Nanobody substitutions against a tail fiber assembly protein

The target is a tail fiber assembly protein from Enterobacteriaceae, possibly a single domain of it: MVNIKNFTPGNPKTPEQLELANKHRVLFLFSEDGQEWYEAQKQFAADTIKFSYDSDGVIRSISRDVSALWPVNMSVAEVADTTANREWISAAAGGLMVRTL

The starting nanobody, numbered sequentially along its chain rather than by an antibody scheme, is: QVQLVESGGGLVQAGGSLRLSCAASGFTYGIIYMYWYRQAPGKEREWVAAISFYGGNPRYADSVKGRFTISRDNAKNTVYLQMNSLKPEDTAVYYCNVREPSLTGFQDQYWGQGTQVTVSA

Modelled complex:
């Protein structure tokens, strides 16, 4: 199960990222171990629950679609999509939940 | 103000084709992902396809894989959905969707008004 810690805004690091930032105004986030957020999304499974959480461990967003998350100053993890996991995530959440639609 | 304008829906016979378009405008920050969703009467809205700006690796729901193709013109901020071998079960309102990032940890979600696709037997 993927858990990637502490994404923060950062400057482009590759020529492709620089072009996206300069020409198209794309924003980038980087994890504490240096992973770029859009690239890091590929690690998550399609059928899991993804959630972001802050430094206090409070869950701030939840989605089955990892691309729906924008984890500024947050970590992102995934768990199996089970009733038990949905329940504990909802109990641990202290933020706005965004559902596509 | 962000706007999404879908077009290209209509009535087509089974086995036919349609091409949907969604033009996006009014963004402050670059939009990496563009999506198509659909909603049939009495059903929940379902994801159909997604495409990224720079990745070029489109994703599809299993129900449309091999029949639908998503593509994107980054210069026009426009996403397309080429729908081939259409079936009556593809009948739905098709919506495009984008999410605009920010530096504040919020991401605004935008939807078009939808375009009707009707596939007759």
């Amino acid at each position: 199960m993927v858990n990637i810690k502490n994404f923060t805004p950062g400057n482009p690091k590759t020529p492709e990222q620089l072009e996206l930032a300069n020409k198209h105004r794309v924003l980038f986030l980087f994890s504490e171990d240096g992973q770029e957020w859009y690239e890091a999304q590929k690690q998550f499974a399609a059928d899991t629950i993804k959630f972001s959480y802050d430094s206090d461990g409070v869950i701030r967003s939840i989605s089955r679609d990892v691309s729906a998350l924008w984890p500024v100053n947050m970590s992102v993890a995934e768990v199996a999509d089970t009733t038990a996991n949905r329940e504990w995530i909802s109990a641990a959440a202290g933020g706005l939940m965004v559902r596509t639609l | 103000q962000v706007q999404l304008v879908e077009s290209g829906g209509g009535l087509v016979q089974a086995g036919g084709s349609l091409r949907l378009s969604c033009a996006a405008s009014g963004f402050t920050y670059g939009i990496i992902y563009m999506y198509w969703y659909r909603q049939a009467p009495g059903k929940e809205r379902e994801w159909v396809a997604a495409i990224s700006f720079y990745g070029g690796n489109p994703r599809y729901a299993d129900s449309v894989k091999g029949r639908f193709t998503i593509s994107r013109d980054n210069a026009k901020n426009t996403v397309y959905l080429q729908m081939n071998s259409l079936k009556p079960e593809d009948t739905a309102v098709y919506y495009c969707n984008v999410r605009e990032p920010s530096l504040t940890g919020f991401q605004d979600q935008y939807w078009g008004q939808g375009t009707q696709v009707t596939v007759s037997a």

All structures and outcomes here are computed predictions of binding, and none comes from an experiment.

The first mutant has threonine in place of Asn97 and tyrosine in place of Phe106, both in the binder's CDR3. It is superior to the starting design by the score and becomes the running best. Position 97 makes no lasting contact with the target before or after, and either ring at 106 only grazes the target's Trp70. The contacts do not explain the gain, and neither substitution can be credited alone.

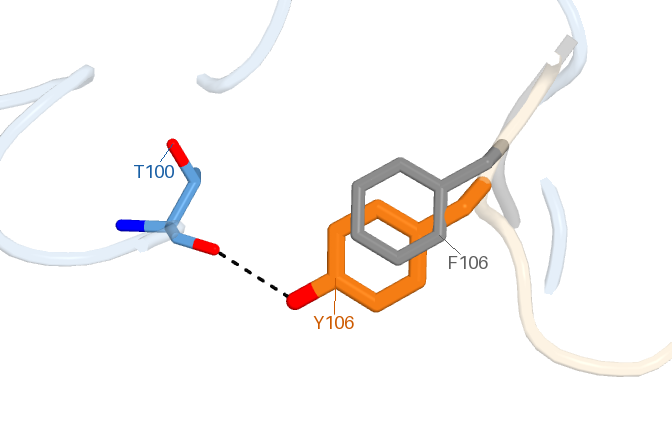
Tyrosine in place of Phe106, with the target's Thr100; in the close-ups the old side chain is gray, the new one orange and target residues blue. The close-ups each come from a single predicted structure, whose polar contacts are dashed; some don't hold up in repeat predictions, and the text doesn't count them.

With serine in place of Tyr29 in CDR1, the mutant is far inferior to the running best by the score. The tyrosine ring lies against the target's Leu27, whereas the serine mutant cannot be placed reliably on the target. A small polar side chain probably leaves too little surface to cover that leucine.

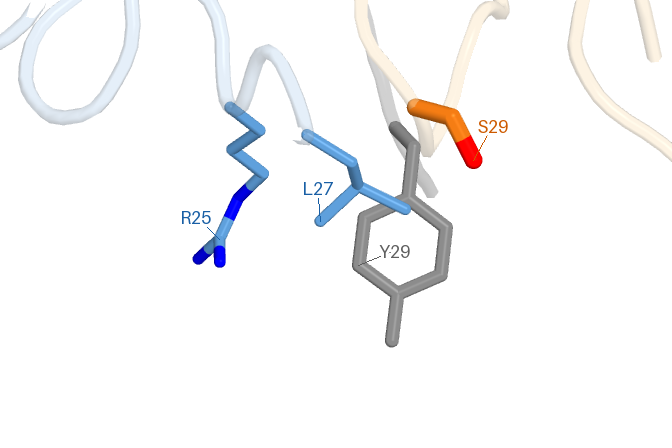
Serine in place of Tyr29, with the target's Arg25 and Leu27.

Asparagine in place of Gly30, also in CDR1, is far inferior by the score. The glycine forms main-chain hydrogen bonds with the target's His24 and Arg25. Asparagine still bonds to the backbone of both, so the contacts hardly account for so large a drop. One possibility is that this close approach of two backbones needs the small size or conformational freedom of glycine.

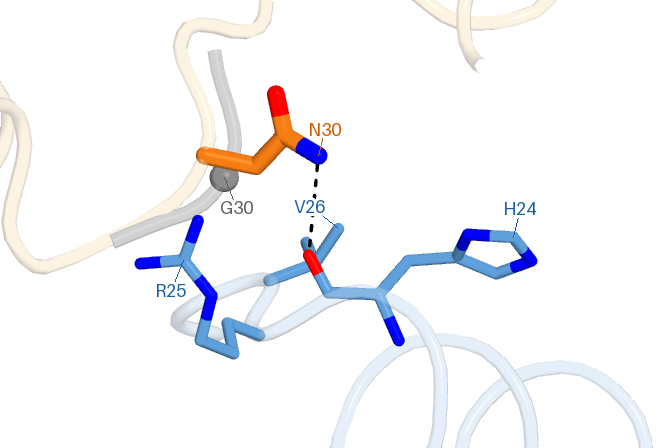
Asparagine in place of Gly30, with the target's His24, Arg25 and Val26.

The next mutant puts glycine in place of Arg99 in CDR3, and by the score it is far inferior. Arginine rests against the target's Ala68; with glycine, the model settles on no dependable arrangement of the complex. Removing the side chain gives up that contact and may also loosen the loop.

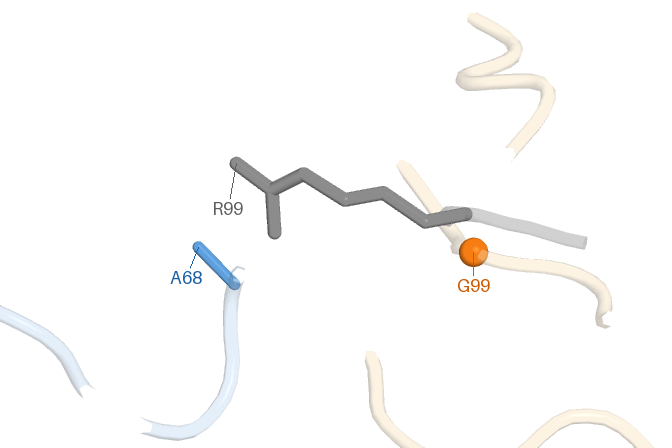
Glycine in place of Arg99, laid onto the earlier design's pose, with the target's Ala68.

Threonine in place of Arg99 gives a mutant far inferior by the score. The short, branched side chain loses the contact with the target's Ala68 and finds no other stable partner. Taken with the glycine result, this suggests that arginine's reach matters, although its charge may also play a part.

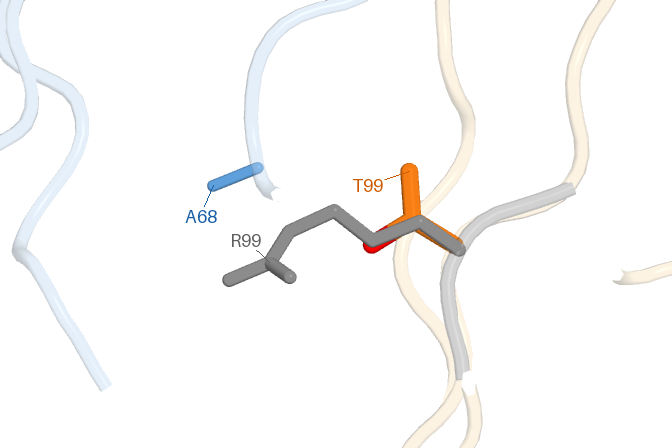
Threonine in place of Arg99, with the target's Ala68.

When methionine stands in place of Tyr29, the result is far inferior by the score. Where tyrosine covers the target's Leu27, the methionine mutant has no trustworthy docked position. Methionine is hydrophobic and fairly large, so those properties alone seem insufficient, and the flat, rigid ring may be what suits this spot.

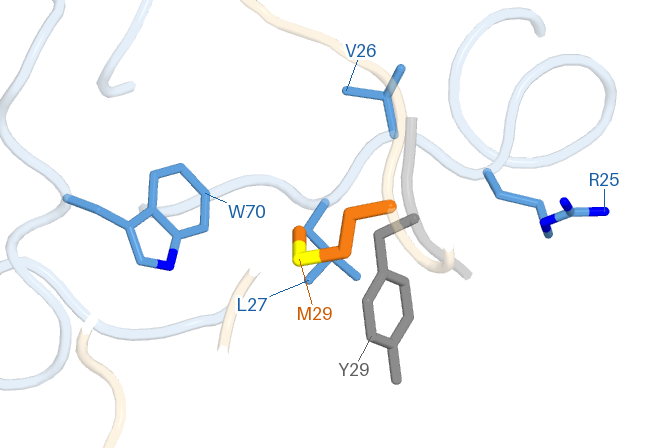
Methionine in place of Tyr29, laid onto the earlier design's pose, with the target's Arg25, Val26, Leu27 and Trp70.

A double mutant carries serine in place of Tyr33 in CDR1 and tryptophan in place of Gln107 in CDR3. By the score it is far inferior. Tyr33 nestles against the target's Tyr38, Gln41 and Ser67 and hydrogen-bonds to Gln41, while serine only brushes Ser67. Tryptophan at 107 lies against the target's Ala68 and Trp70 but lacks the glutamine's hydrogen bond to the Ala68 backbone. The binder also loses its Tyr35 bond to Ser67 and its Arg99 contact with Ala68. Either substitution could be responsible.

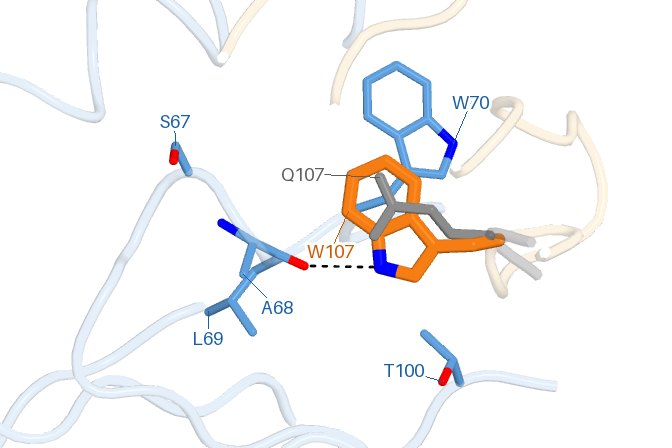
Tryptophan in place of Gln107, with the target's Ser67, Ala68, Leu69 and Trp70.

Tryptophan in place of Gly30, together with leucine in place of Thr104 in CDR3, is inferior by the score. The indole leans on the target's His24 and Val26, and the main-chain bond to Arg25 survives, but the one to His24 does not. The binder's Phe27 loses its backbone bond to Arg25, and its Ile32 leaves Val26. Leucine gives up the threonine's faint touch on the target's Val72. The larger rearrangement is in CDR1, but this pair cannot separate the two effects.

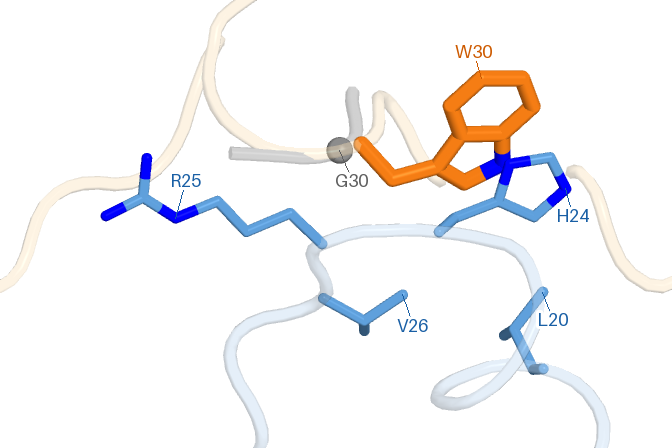
Tryptophan in place of Gly30, with the target's Leu20, His24, Arg25 and Val26.

By the score, histidine in place of Pro101 in CDR3 is inferior to the running best. Proline sits against the target's Trp70. Histidine keeps that contact and adds both packing and a hydrogen bond with the target's Tyr38, so the contacts do not explain the decline. Proline may help by holding the loop in shape.

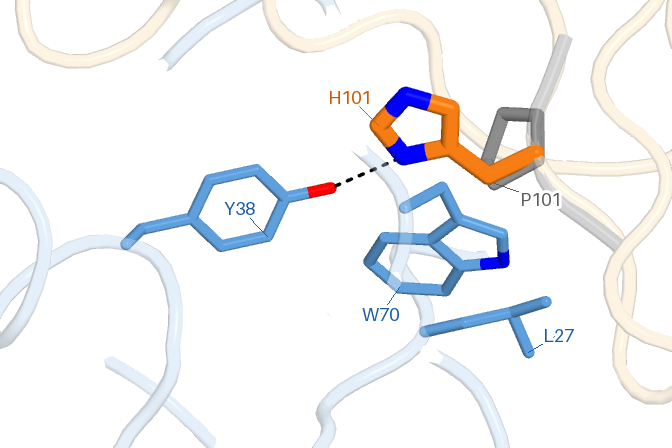
Histidine in place of Pro101, with the target's Leu27, Tyr38 and Trp70.

Lysine in place of Gly55 in CDR2 is superior by the score, and this mutant becomes the running best, keeping Thr97 and Tyr106. Glycine has no regular contact with the target, whereas lysine reaches the target's Glu16 and forms a salt bridge. Next door, the binder's Tyr54 gains packing against the target's Glu16 and Phe28 and a hydrogen bond to Gln17. The charge pair probably helps both directly and by seating CDR2 more closely.

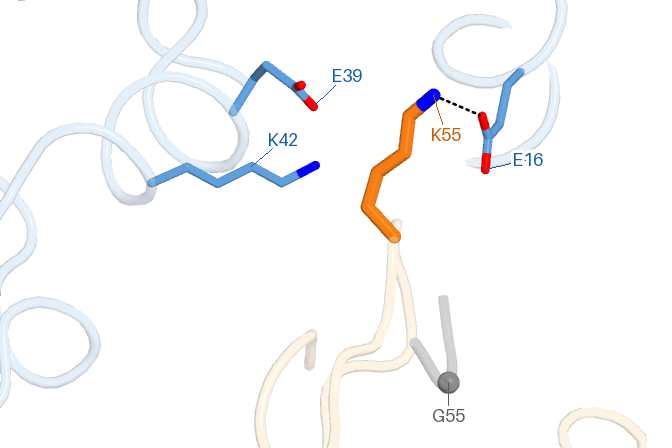
Lysine in place of Gly55, with the old binder laid onto the new pose and the target's Glu16, Glu39 and Lys42.

Tryptophan in place of Gly30, this time alone, is inferior to the new running best by the score. The ring spreads over the target's Leu20, His24 and Val26 and the main-chain bond to Arg25 remains, but the His24 bond goes. The binder's Phe27 and Thr28 both lose their backbone bonds to Arg25, and its Ile32 loses the target's Val26. The added packing apparently does not repay the disturbance to CDR1.

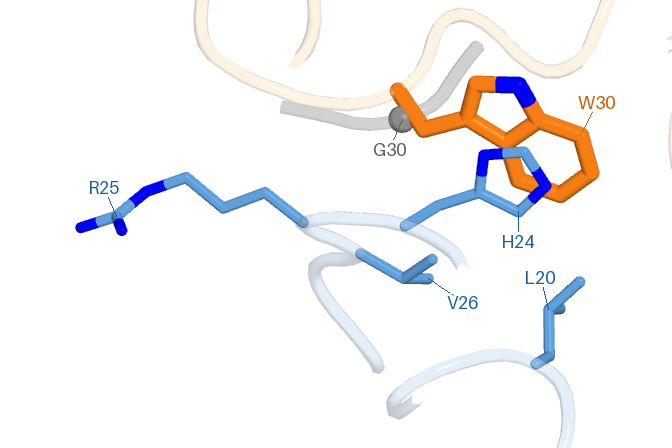
Tryptophan in place of Gly30, with the target's Leu20, His24, Arg25 and Val26.

Asparagine in place of Tyr29 and valine in place of Tyr54 together make a mutant that is far inferior by the score. In the running best, Tyr29 covers the target's Leu27, while Tyr54 in CDR2 fits among the target's Glu16, Leu20, Phe28 and Tyr38 and bonds to Gln17. With both rings gone, the predicted placement is too uncertain to read contacts from, and the loss cannot be divided between them.

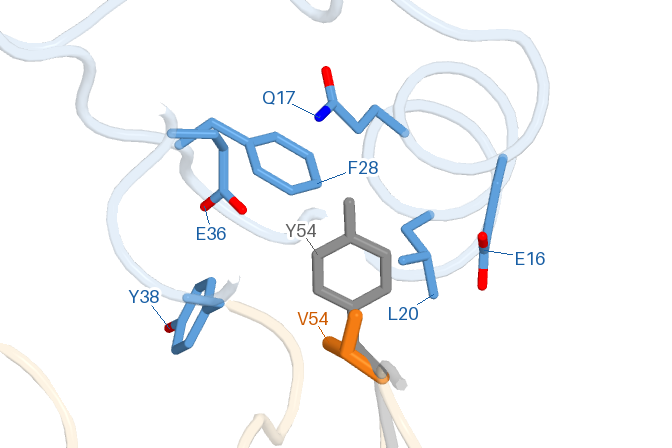
Valine in place of Tyr54, laid onto the earlier design's pose, with the target's Glu16, Gln17, Leu20, Phe28, Glu36 and Tyr38.

The mutant with leucine in place of Gln107 is inferior by the score. Leucine lies against the target's Ala68 and Trp70 but cannot supply the amide's hydrogen bond to the Ala68 backbone. The binder also loses its Arg59 bond to the target's Ser67 and its Leu103 contact with Pro9. It gains a Tyr54 bond to the target's Glu36 and an Arg99 salt bridge to Asp65, but these seem not to compensate.

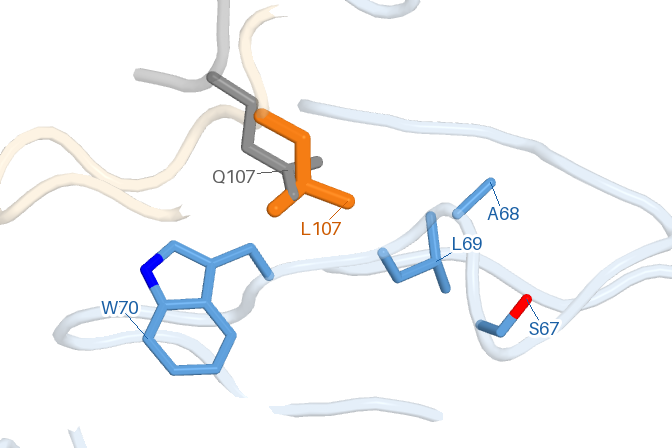
Leucine in place of Gln107, with the target's Ser67, Ala68, Leu69 and Trp70.

With aspartate in place of Tyr54, the mutant is far inferior by the score. The tyrosine's broad contact with the target's Glu16, Leu20, Phe28 and Tyr38 and its bond to Gln17 all disappear; aspartate holds on to nothing, and the binder shifts on the target. A short, negative side chain is probably a poor match for a largely hydrophobic patch bordered by a glutamate.

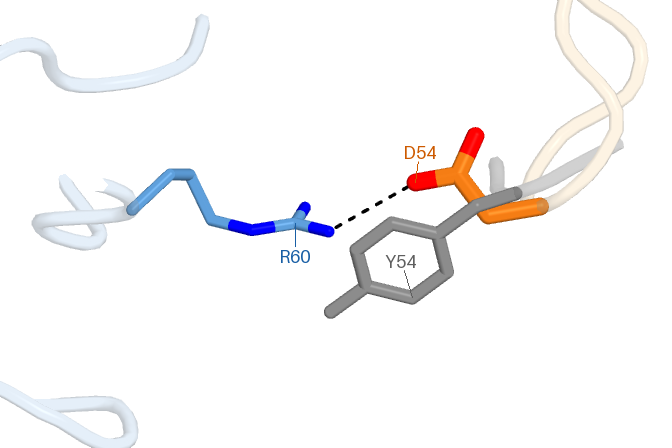
Aspartate in place of Tyr54, with the old binder laid onto the new pose and the target's Arg60.

Another mutant combines lysine in place of Tyr54 with tyrosine in place of Gln107, and proves far inferior by the score. It removes the ring lying against the target's Leu20, Phe28 and Tyr38 and the amide bonded to the target's Ala68, and no credible pose emerges. Lysine could in principle pair with the target's Glu16, but nothing here shows that it does. The share of each substitution is unknown.

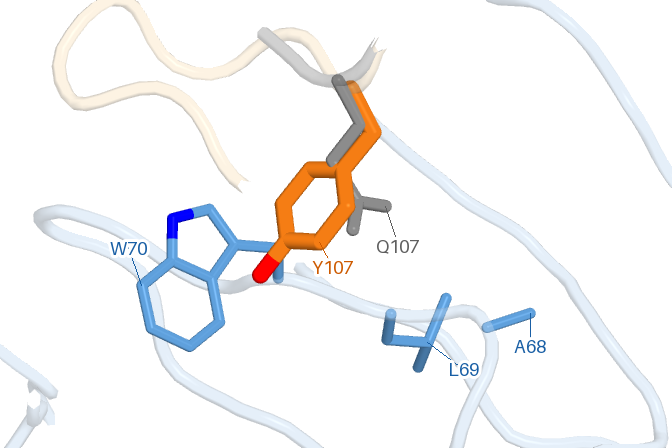
Tyrosine in place of Gln107, laid onto the earlier design's pose, with the target's Ala68, Leu69 and Trp70.

Aspartate in place of Gly30, paired with tryptophan in place of Tyr33, is far inferior by the score. Aspartate touches and hydrogen-bonds to the target's His24 and keeps the main-chain bond to Arg25, but loses glycine's main-chain pairing with His24. Tryptophan retains contact with the target's Tyr38 and Ser67 and the bond to Gln41, though it no longer packs against Gln41. These modest changes explain little. The earlier results make position 30 a suspect without clearing the tryptophan.

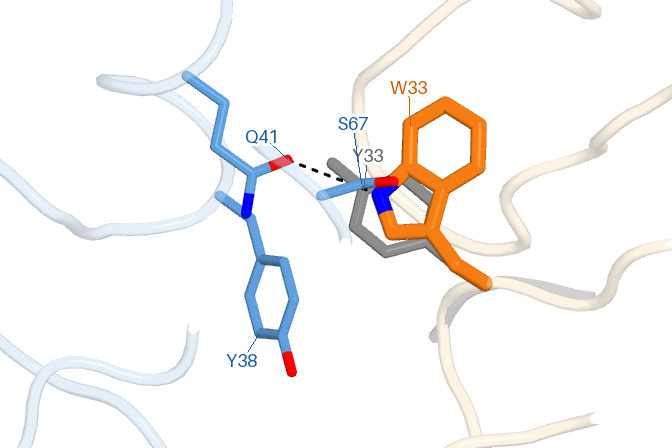
Tryptophan in place of Tyr33, with the target's Tyr38, Gln41 and Ser67.

Methionine in place of Tyr29 and valine in place of Tyr35, both in CDR1, come out far inferior by the score. Methionine does reach the target's Leu27 here. Valine only skims the target's Asp65 and Ser67, and has no hydroxyl to repeat the tyrosine's bonds to the Ser67 side chain and backbone. The binder's Phe27 and Thr28 lose their bonds to the target's Arg25, and its Asp62 comes near the like-charged Asp47 of the target. Methionine alone was already costly, so valine's contribution is uncertain.

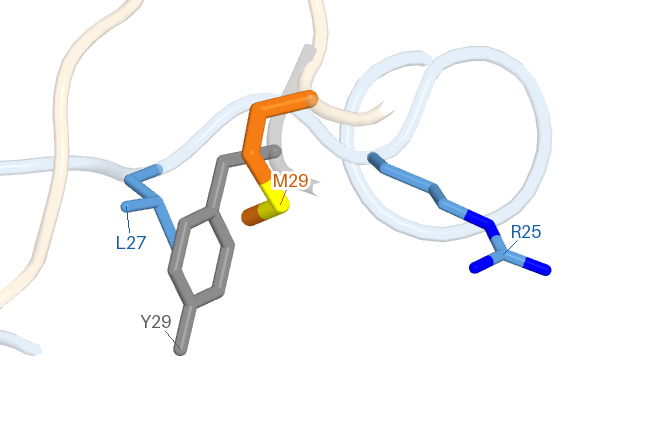
Methionine in place of Tyr29, with the target's Arg25 and Leu27.

With glutamate in place of Ile32 and serine in place of Tyr33, both in CDR1, the mutant is far inferior by the score. Isoleucine bridges the target's Val26 and Tyr38, while glutamate keeps only Tyr38. Serine retains none of the tyrosine's contacts with the target's Tyr38, Gln41 and Ser67. A charge beside a nonpolar surface and the loss of a ring are both plausible causes.

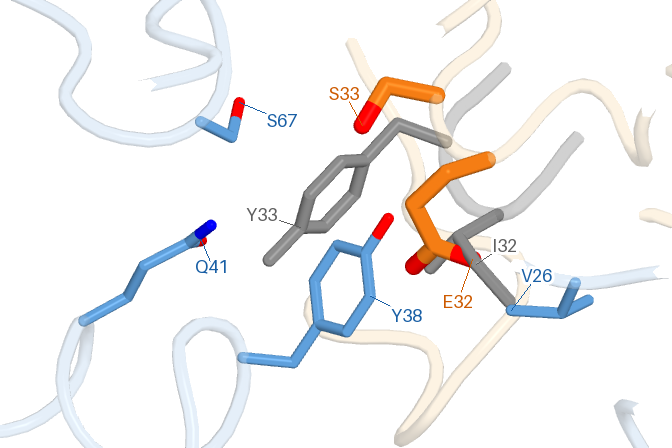
Glutamate in place of Ile32 and serine in place of Tyr33, with the target's Val26, Tyr38, Gln41 and Ser67.

The best design overall carries Lys55, Thr97 and Tyr106. It is far superior to the start by the score, and its interface is predicted with confidence. Its sequence is: QVQLVESGGGLVQAGGSLRLSCAASGFTYGIIYMYWYRQAPGKEREWVAAISFYKGNPRYADSVKGRFTISRDNAKNTVYLQMNSLKPEDTAVYYCTVREPSLTGYQDQYWGQGTQVTVSA

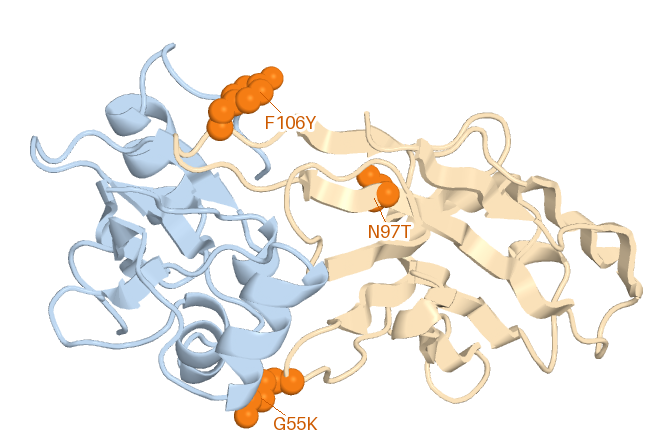
The whole final complex, with the target pale blue, the binder pale orange and side chains that differ from the start as orange spheres.

For this target, the predictions favor a CDR1 that runs close along the target's His24 and Arg25, making backbone bonds through binder positions 27, 28 and 30, with glycine at 30. They favor tyrosine at binder position 29, over the target's Leu27, and at 54, against the target's Leu20, Phe28 and Tyr38, with a lysine at 55 to pair with the target's Glu16. The binder's nonpolar Ile32 and hydrogen-bonding Tyr33 and Tyr35 also appear worth keeping, though they were changed only in double mutants.

Around the target's Ala68 and Trp70, the predictions favor the binder's long Arg99, rigid Pro101 and hydrogen-bonding Gln107. The binder's Arg59, Ser102 and Leu103 also contact the target in the model but are untested, while Thr97 and Tyr106 help as a pair for reasons the contacts do not show. The changes to avoid, by these predictions, are adding a side chain at 30, replacing the interface tyrosines with smaller or charged residues, shortening Arg99, and trading hydrogen bonds to the target's backbone for hydrophobic bulk.